Interviewer: The target is a pyridoxamine 5'-phosphate oxidase family protein from Nocardioides: MSTVPGRHPHLAELPAFECWSLLETAEIARVAWTGPRGVLVVPVNYTISDGALWFRTTPGAEVVRDTTEGWVAVEVDSLDPQSRSGWSVVVRGPVGLVDAEEAPDRLAELRVWPPGLRTAYARVEPGEVTGRRLLPGA

The starting design is a 77-residue minibinder: MSAERLREKSDEFVEIGERNLSPEKAEEFKEELERLAREVEGMSDEEIKLYVLNGLAPLIYAMPPEGREEFIRVISQ

This is the structural model for those sequences.
């Protein structure tokens, strides 16, 4: 049976508009996808623009090559171990490479790793955006 | 935002979409707004605002920040 709410830490579902609002407050995401040798996860700097999630990636762009028939998952979070609270948002959808001229100006402004490592631009079209908020108990 | 005010402001919301979105997304925005507006019967003013914001979230976030701020301001009246 259910426990009494508010006495224990728990996760609450976030409404879609709040998920989008939270995505604008962070700058690091984890991109997960299925590759030839199993599931892969890499951290990226990202931005939200034009209703999509954009990030810079390596020139080989394995994430795009590996996902021609599927979706990626992009997870963003902010968790505070002291208050034991925070949130997590996952954006799922197809990913594609874009030319630098087509990418939003904000993406070029992202501070990334040393030059030469992340020179390709990628766009994730959101098919599904979900989120959870961690609420501390009483 | 009451259901009556949502209807009264429909042209204003559509114009915000037309100014801030590509033609295809502006049409999608209009169609979604019209669909959501038919579904708000019985909701409180605050519930209507959140319902519309949640239903239009990806299209609102396709707008430039200034257009998004304008939409939020108008729906919050």
């Amino acid at each position: 049976m259910s426990t009494v709410p508010g006495r224990h830490p728990h996760l609450a579902e976030l409404p879609a508009f709040e998920c989008w609002s939270l995505l604008e407050t962070a700058e690091i995401a984890r991109v997960a996808w299925t590759g030839p040798r199993g599931v892969l996860v890499v951290p990226v700097n990202y931005t939200i623009s034009d209703g999509a999630l954009w990030f810079r990636t390596t020139p080989g762009a394995e994430v795009v090559r590996d996902t021609t028939e599927g979706w990626v998952a992009v997870e963003v979070d902010s968790l505070d171990p002291q208050s034991r609270s925070g949130w997590s948002v996952v954006v799922r959808g197809p990913v594609g490479l874009v030319d630098a001229e087509e990418a939003p100006d904000r993406l070029a402004e992202l501070r990334v790793w040393p030059p030469g490592l992340r020179t390709a631009y990628a766009r994730v079209e959101p098919g599904e955006v979900t989120g959870r908020r961690l609420l501390p108990g009483a | 935002m009451s259901a009556e005010r949502l209807r009264e402001k429909s042209d204003e919301f559509v114009e915000i979409g037309e100014r801030n979105l590509s033609p295809e997304k502006a049409e999608e925005f209009k169609e979604e707004l019209e669909r959501l507006a038919r579904e708000v019967e019985g909701m409180s003013d605050e519930e209507i605002k959140l319902y519309v914001l949640n239903g239009l979230a990806p299209l609102i976030y396709a707008m430039p920040p200034e257009g998004r701020e304008e939409f939020i301001r108008v729906i919050s009246q």

Where do they meet?

Designer: The binder's third and fourth helices face a target helix bearing A16, F17, W20, S21 and E24, near loop residues D50, G51, E125 and P126. From the second helix, binder K25 forms a salt bridge with target D50. All structures and outcomes here are computed predictions, not measurements.

Interviewer: The first step is A57->V + A62->L. Binder A57 packs against target A16, F17 and W20, and binder A62 against D50. Is affinity likely to rise or fall?

Designer: It is predicted to fall sharply, and no reliable bound arrangement emerges. Both substitutions add bulk, so crowding is plausible, but this pair cannot show which is responsible.

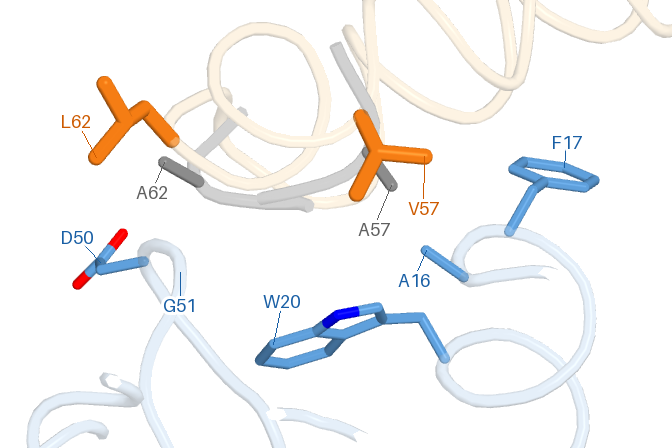
A57->V + A62->L near target A16, F17, W20 and D50, with old side chains gray, new ones orange and target residues blue. These views use one predicted model apiece and draw its polar contacts as dashes; the text goes by what most predictions agree on, which may be fewer bonds.

Interviewer: Does A62->L alone, replacing the methyl group against target D50, reduce binding?

Designer: Yes, greatly, in the prediction. The binder again has no dependable placement. Leucine probably needs more room than this loop allows.

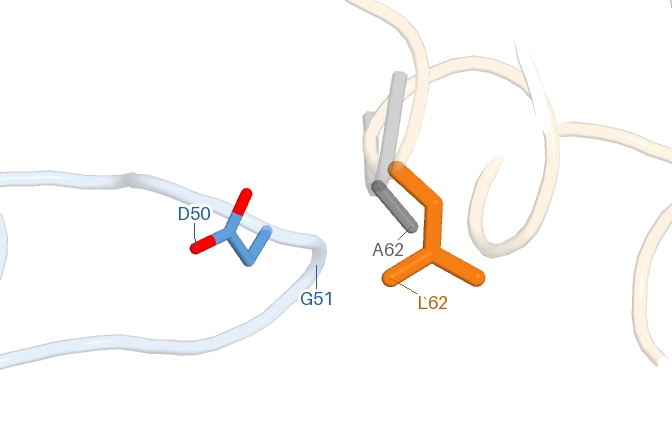
A62->L beside target D50 and G51.

Interviewer: Next is P58->E + A62->W. Binder P58 grazes target W20 and G51, while A62 rests on D50. Does this at least match the working design?

Designer: No, it is predicted to fall far short, with an uncertain binding mode. Tryptophan may crowd the loop, and glutamate may be repelled by nearby acidic residues, but their effects cannot be separated.

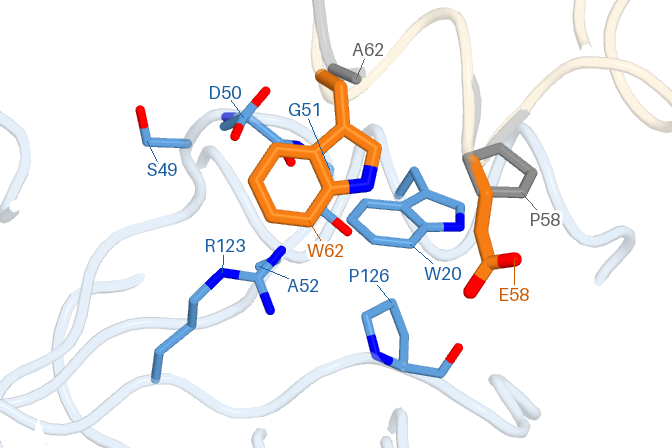
P58->E + A62->W laid onto the earlier design's pose, near target W20, D50, G51 and P126.

Interviewer: Binder Y61 lies against target F17, W20, S21 and E24, and its backbone hydrogen-bonds to that of G51. Say whether Y61->K raises binding.

Designer: It doesn't; predicted binding drops steeply, and the complex cannot be placed with confidence. A thin, charged lysine probably cannot replace a broad ring against the target's aromatic residues.

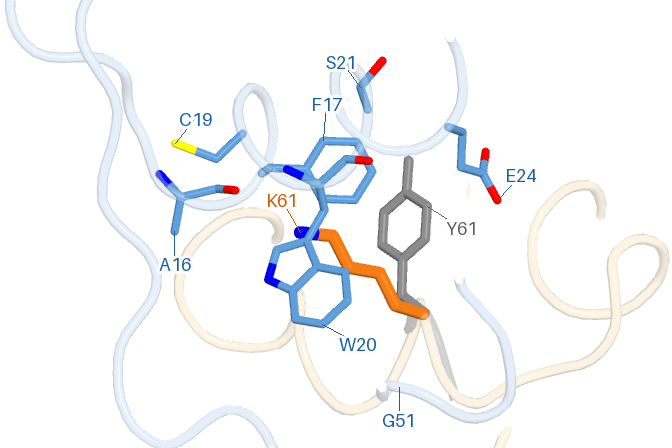
Y61->K laid onto the earlier design's pose, near target F17, W20, S21 and E24.

Interviewer: Does A62->V, at the contact with target D50, strengthen the binder's hold?

Designer: No, the modelled hold is much weaker, with no settled pose. Valine is smaller than leucine, yet it too seems to exceed the space beside D50.

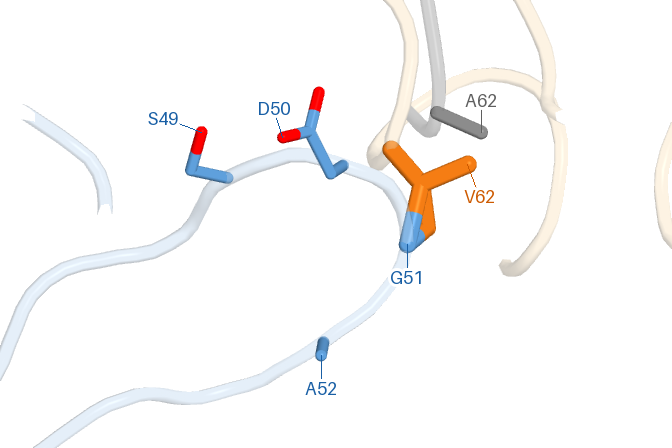
A62->V beside target D50 and G51.

Interviewer: Would Y61->I, replacing the ring against target F17, W20, S21 and E24, change binding?

Designer: Yes, it is expected to be far weaker, and the docking is unreliable. Together with the lysine result, this suggests that tyrosine's flat shape and reach matter, and hydrophobicity alone is insufficient.

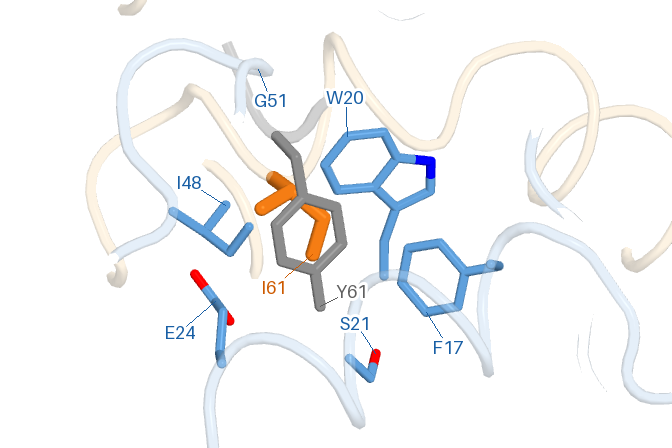
Y61->I near target F17, W20, S21 and E24.

Interviewer: Now take A57->V alone, where alanine nestles against target A16, F17 and W20. Is a gain or a loss likelier?

Designer: A loss is predicted, and no trustworthy pose appears. Valine's branches may push the helices apart. Each half of the first step is therefore unfavorable by itself.

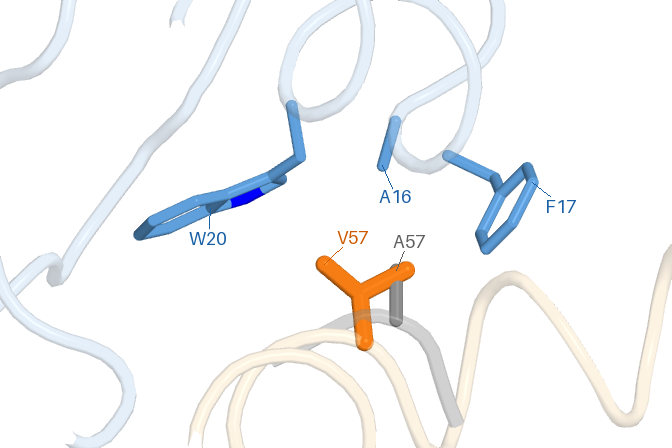
A57->V near target A16, F17 and W20.

Interviewer: Binder P65, in the fourth helix, has no consistent contact with the target. Does P65->R reduce binding?

Designer: No, it increases predicted binding, and the working design now carries R65. The arginine forms a salt bridge with target E24, which binder R68 also engages. Extra positive charge beside that carboxylate is a likely reason.

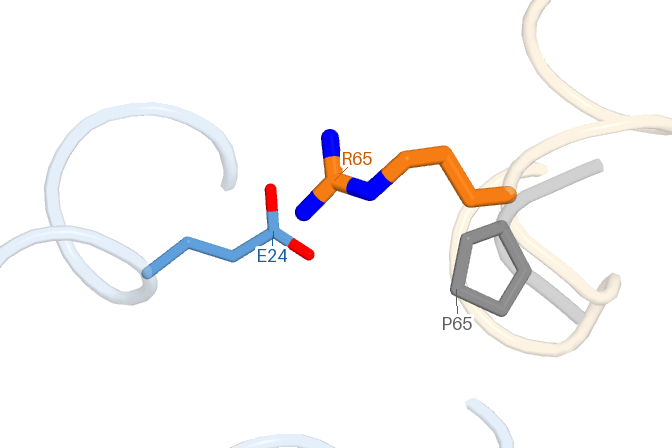
P65->R near target E24.

Interviewer: Consider L53->F + A57->Y. Binder L53 leans on target F17, and A57 on A16, F17 and W20. Is the variant at least as good as the working design?

Designer: No, it is computed to be far worse, without a convincing bound structure. Tyrosine at 57 may be too large, as valine seems to be, though the phenylalanine's share is unknown.

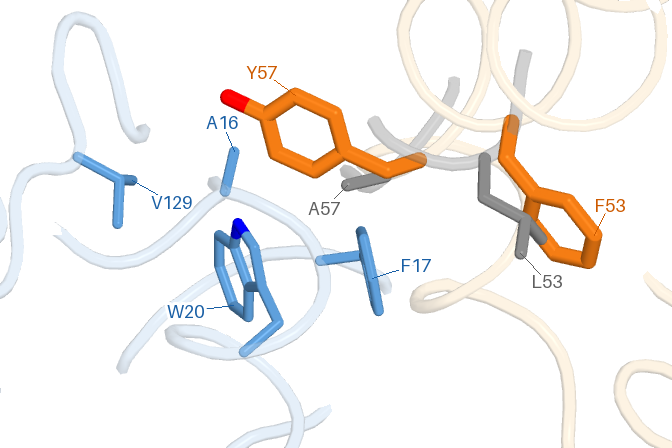
L53->F + A57->Y near target A16, F17 and W20.

Interviewer: Binder I60 touches target F17, and binder R68 has its salt bridge with E24. Tell me whether I60->A + R68->K raises binding.

Designer: It doesn't; it lowers it in the model. K68 keeps the salt bridge, while A60 hardly reaches F17. Lost hydrophobic packing is the more visible explanation, but the lysine could contribute.

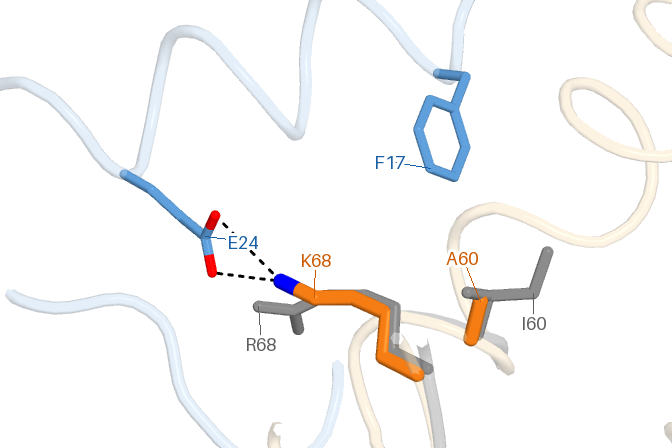
I60->A + R68->K near target F17 and E24.

Interviewer: In the working design, binder P58 sits against target W20. Does P58->R strengthen binding?

Designer: Yes, the prediction is stronger binding, so R58 is carried forward. It keeps the W20 contact, adds packing against target P126 and forms a salt bridge with E125. Its long chain appears to suit the rings while delivering a charge to the acid.

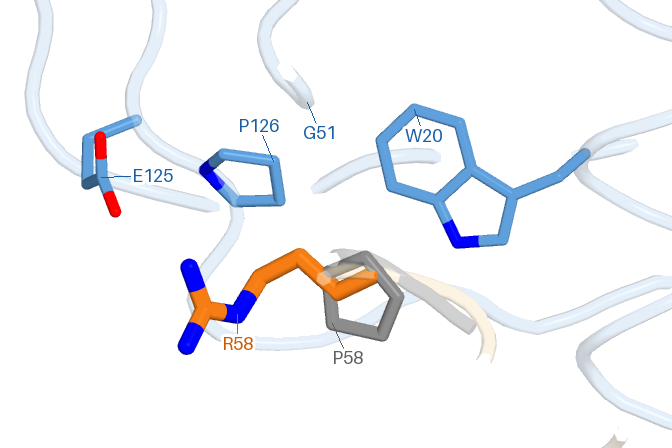
P58->R near target W20, E125 and P126.

Interviewer: Binder R68 pairs with target E24, and binder I72 packs against F17. Would R68->Q + I72->V bind any differently?

Designer: Yes, much more weakly, as modelled. Neutral Q68 loses the salt bridge and only brushes E24, and the shorter V72 scarcely meets F17. Either loss could matter.

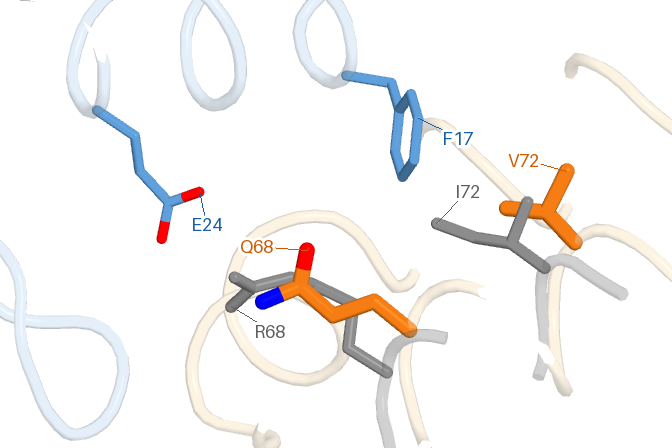
R68->Q + I72->V near target F17 and E24.

Interviewer: R58->Y replaces the arginine that contacts target W20, P126 and E125. Which way is affinity likely to move?

Designer: Down, by a large predicted margin. Tyrosine only skims W20 and G51, losing the E125 and P126 contacts. Its rigid ring probably cannot follow the path of a flexible chain.

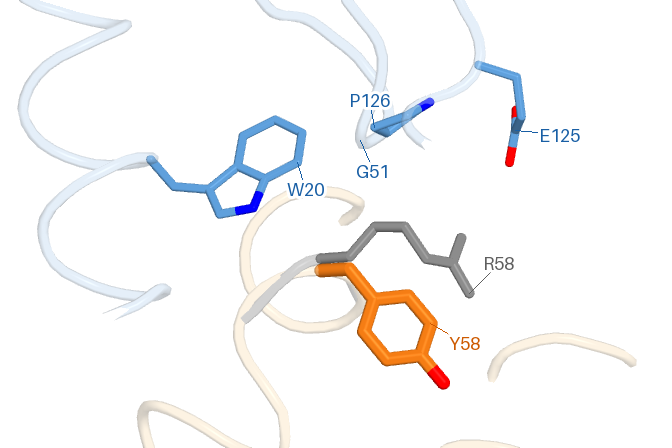
R58->Y near target W20, G51, E125 and P126.

Interviewer: Then comes R58->Q + I72->V, changing the residue that reaches target W20, P126 and E125, and the one against F17. Does it reduce binding?

Designer: No, predicted binding increases, and both substitutions enter the working design. Q58 packs against W20, G51 and P126, and hydrogen-bonds to E125 and the G51 backbone. V72 keeps contact with F17 here. The amide's hydrogen bonds may more than replace the salt bridge, although neither substitution is isolated. Valine's tolerance here also suggests that R68->Q drove the earlier loss.

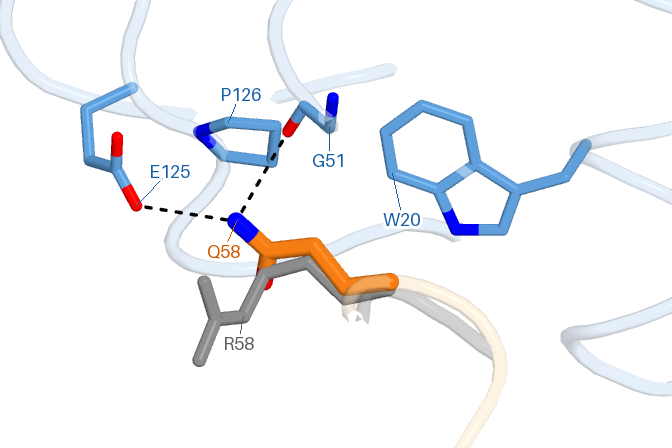
R58->Q near target W20, G51, E125 and P126.

Interviewer: Binder E32, in the second helix, makes no lasting target contact. Does E32->V at least equal the working design?

Designer: Yes, it roughly matches it in predicted binding. Valine makes no lasting contact either, which probably explains the indifference. The working design keeps E32.

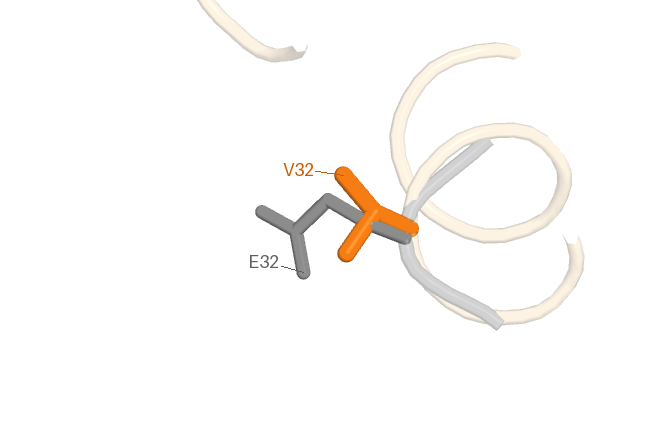
E32->V, with no target residue close enough to be drawn.

Interviewer: Binder Q58 touches target W20, G51 and P126, with hydrogen bonds to G51 and E125. Say whether Q58->I raises binding.

Designer: It doesn't; computed binding falls heavily, so Q58 stays. Isoleucine retains only the W20 packing. Its branched, nonpolar side chain cannot form those hydrogen bonds, which likely accounts for the loss.

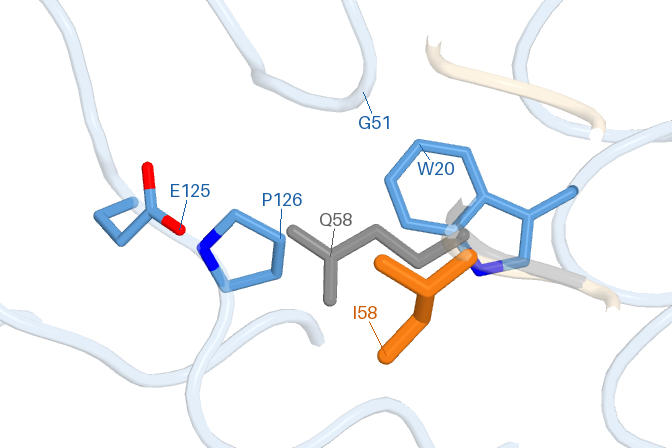
Q58->I near target W20, G51, E125 and P126.

Interviewer: Which design comes out best overall?

Designer: The one carrying P58->Q + P65->R + I72->V relative to the start: MSAERLREKSDEFVEIGERNLSPEKAEEFKEELERLAREVEGMSDEEIKLYVLNGLAQLIYAMPREGREEFVRVISQ

It is predicted to bind far better than the starting design, with a confidently modelled interface. The R65 salt bridge is not among its steady contacts, however, so that residue's final role is uncertain.

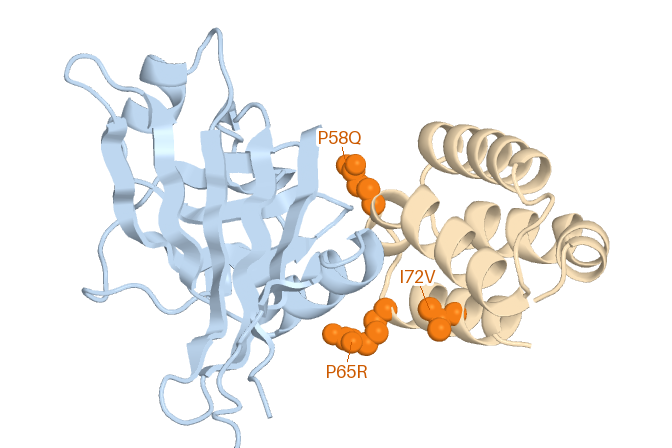
The whole final complex, with the target pale blue, the binder pale orange and side chains that differ from the start as orange spheres.

Interviewer: What does this target want from a binder?

Designer: The predictions favor hydrophobic packing around target F17, supplied by binder L53, A57, I60, Y61 and V72, with tyrosine at 61 also covering W20. They favor alanine at 57 and 62, where space appears tight. Position 58 does best with a flexible hydrogen-bond donor, glutamine or arginine, that reaches past W20 to E125. Near target E24, they favor positive charge at 68, and arginine over proline at 65. Binder K25 pairing with D50 and N54 hydrogen-bonding to the F17 backbone persist from start to finish, though neither is varied.

The predictions argue against enlarging 57 or 62, replacing the ring at 61 with lysine or isoleucine, and putting tyrosine or isoleucine at 58. Shrinking 60 or neutralizing 68 also looks risky, though each is seen only alongside another substitution.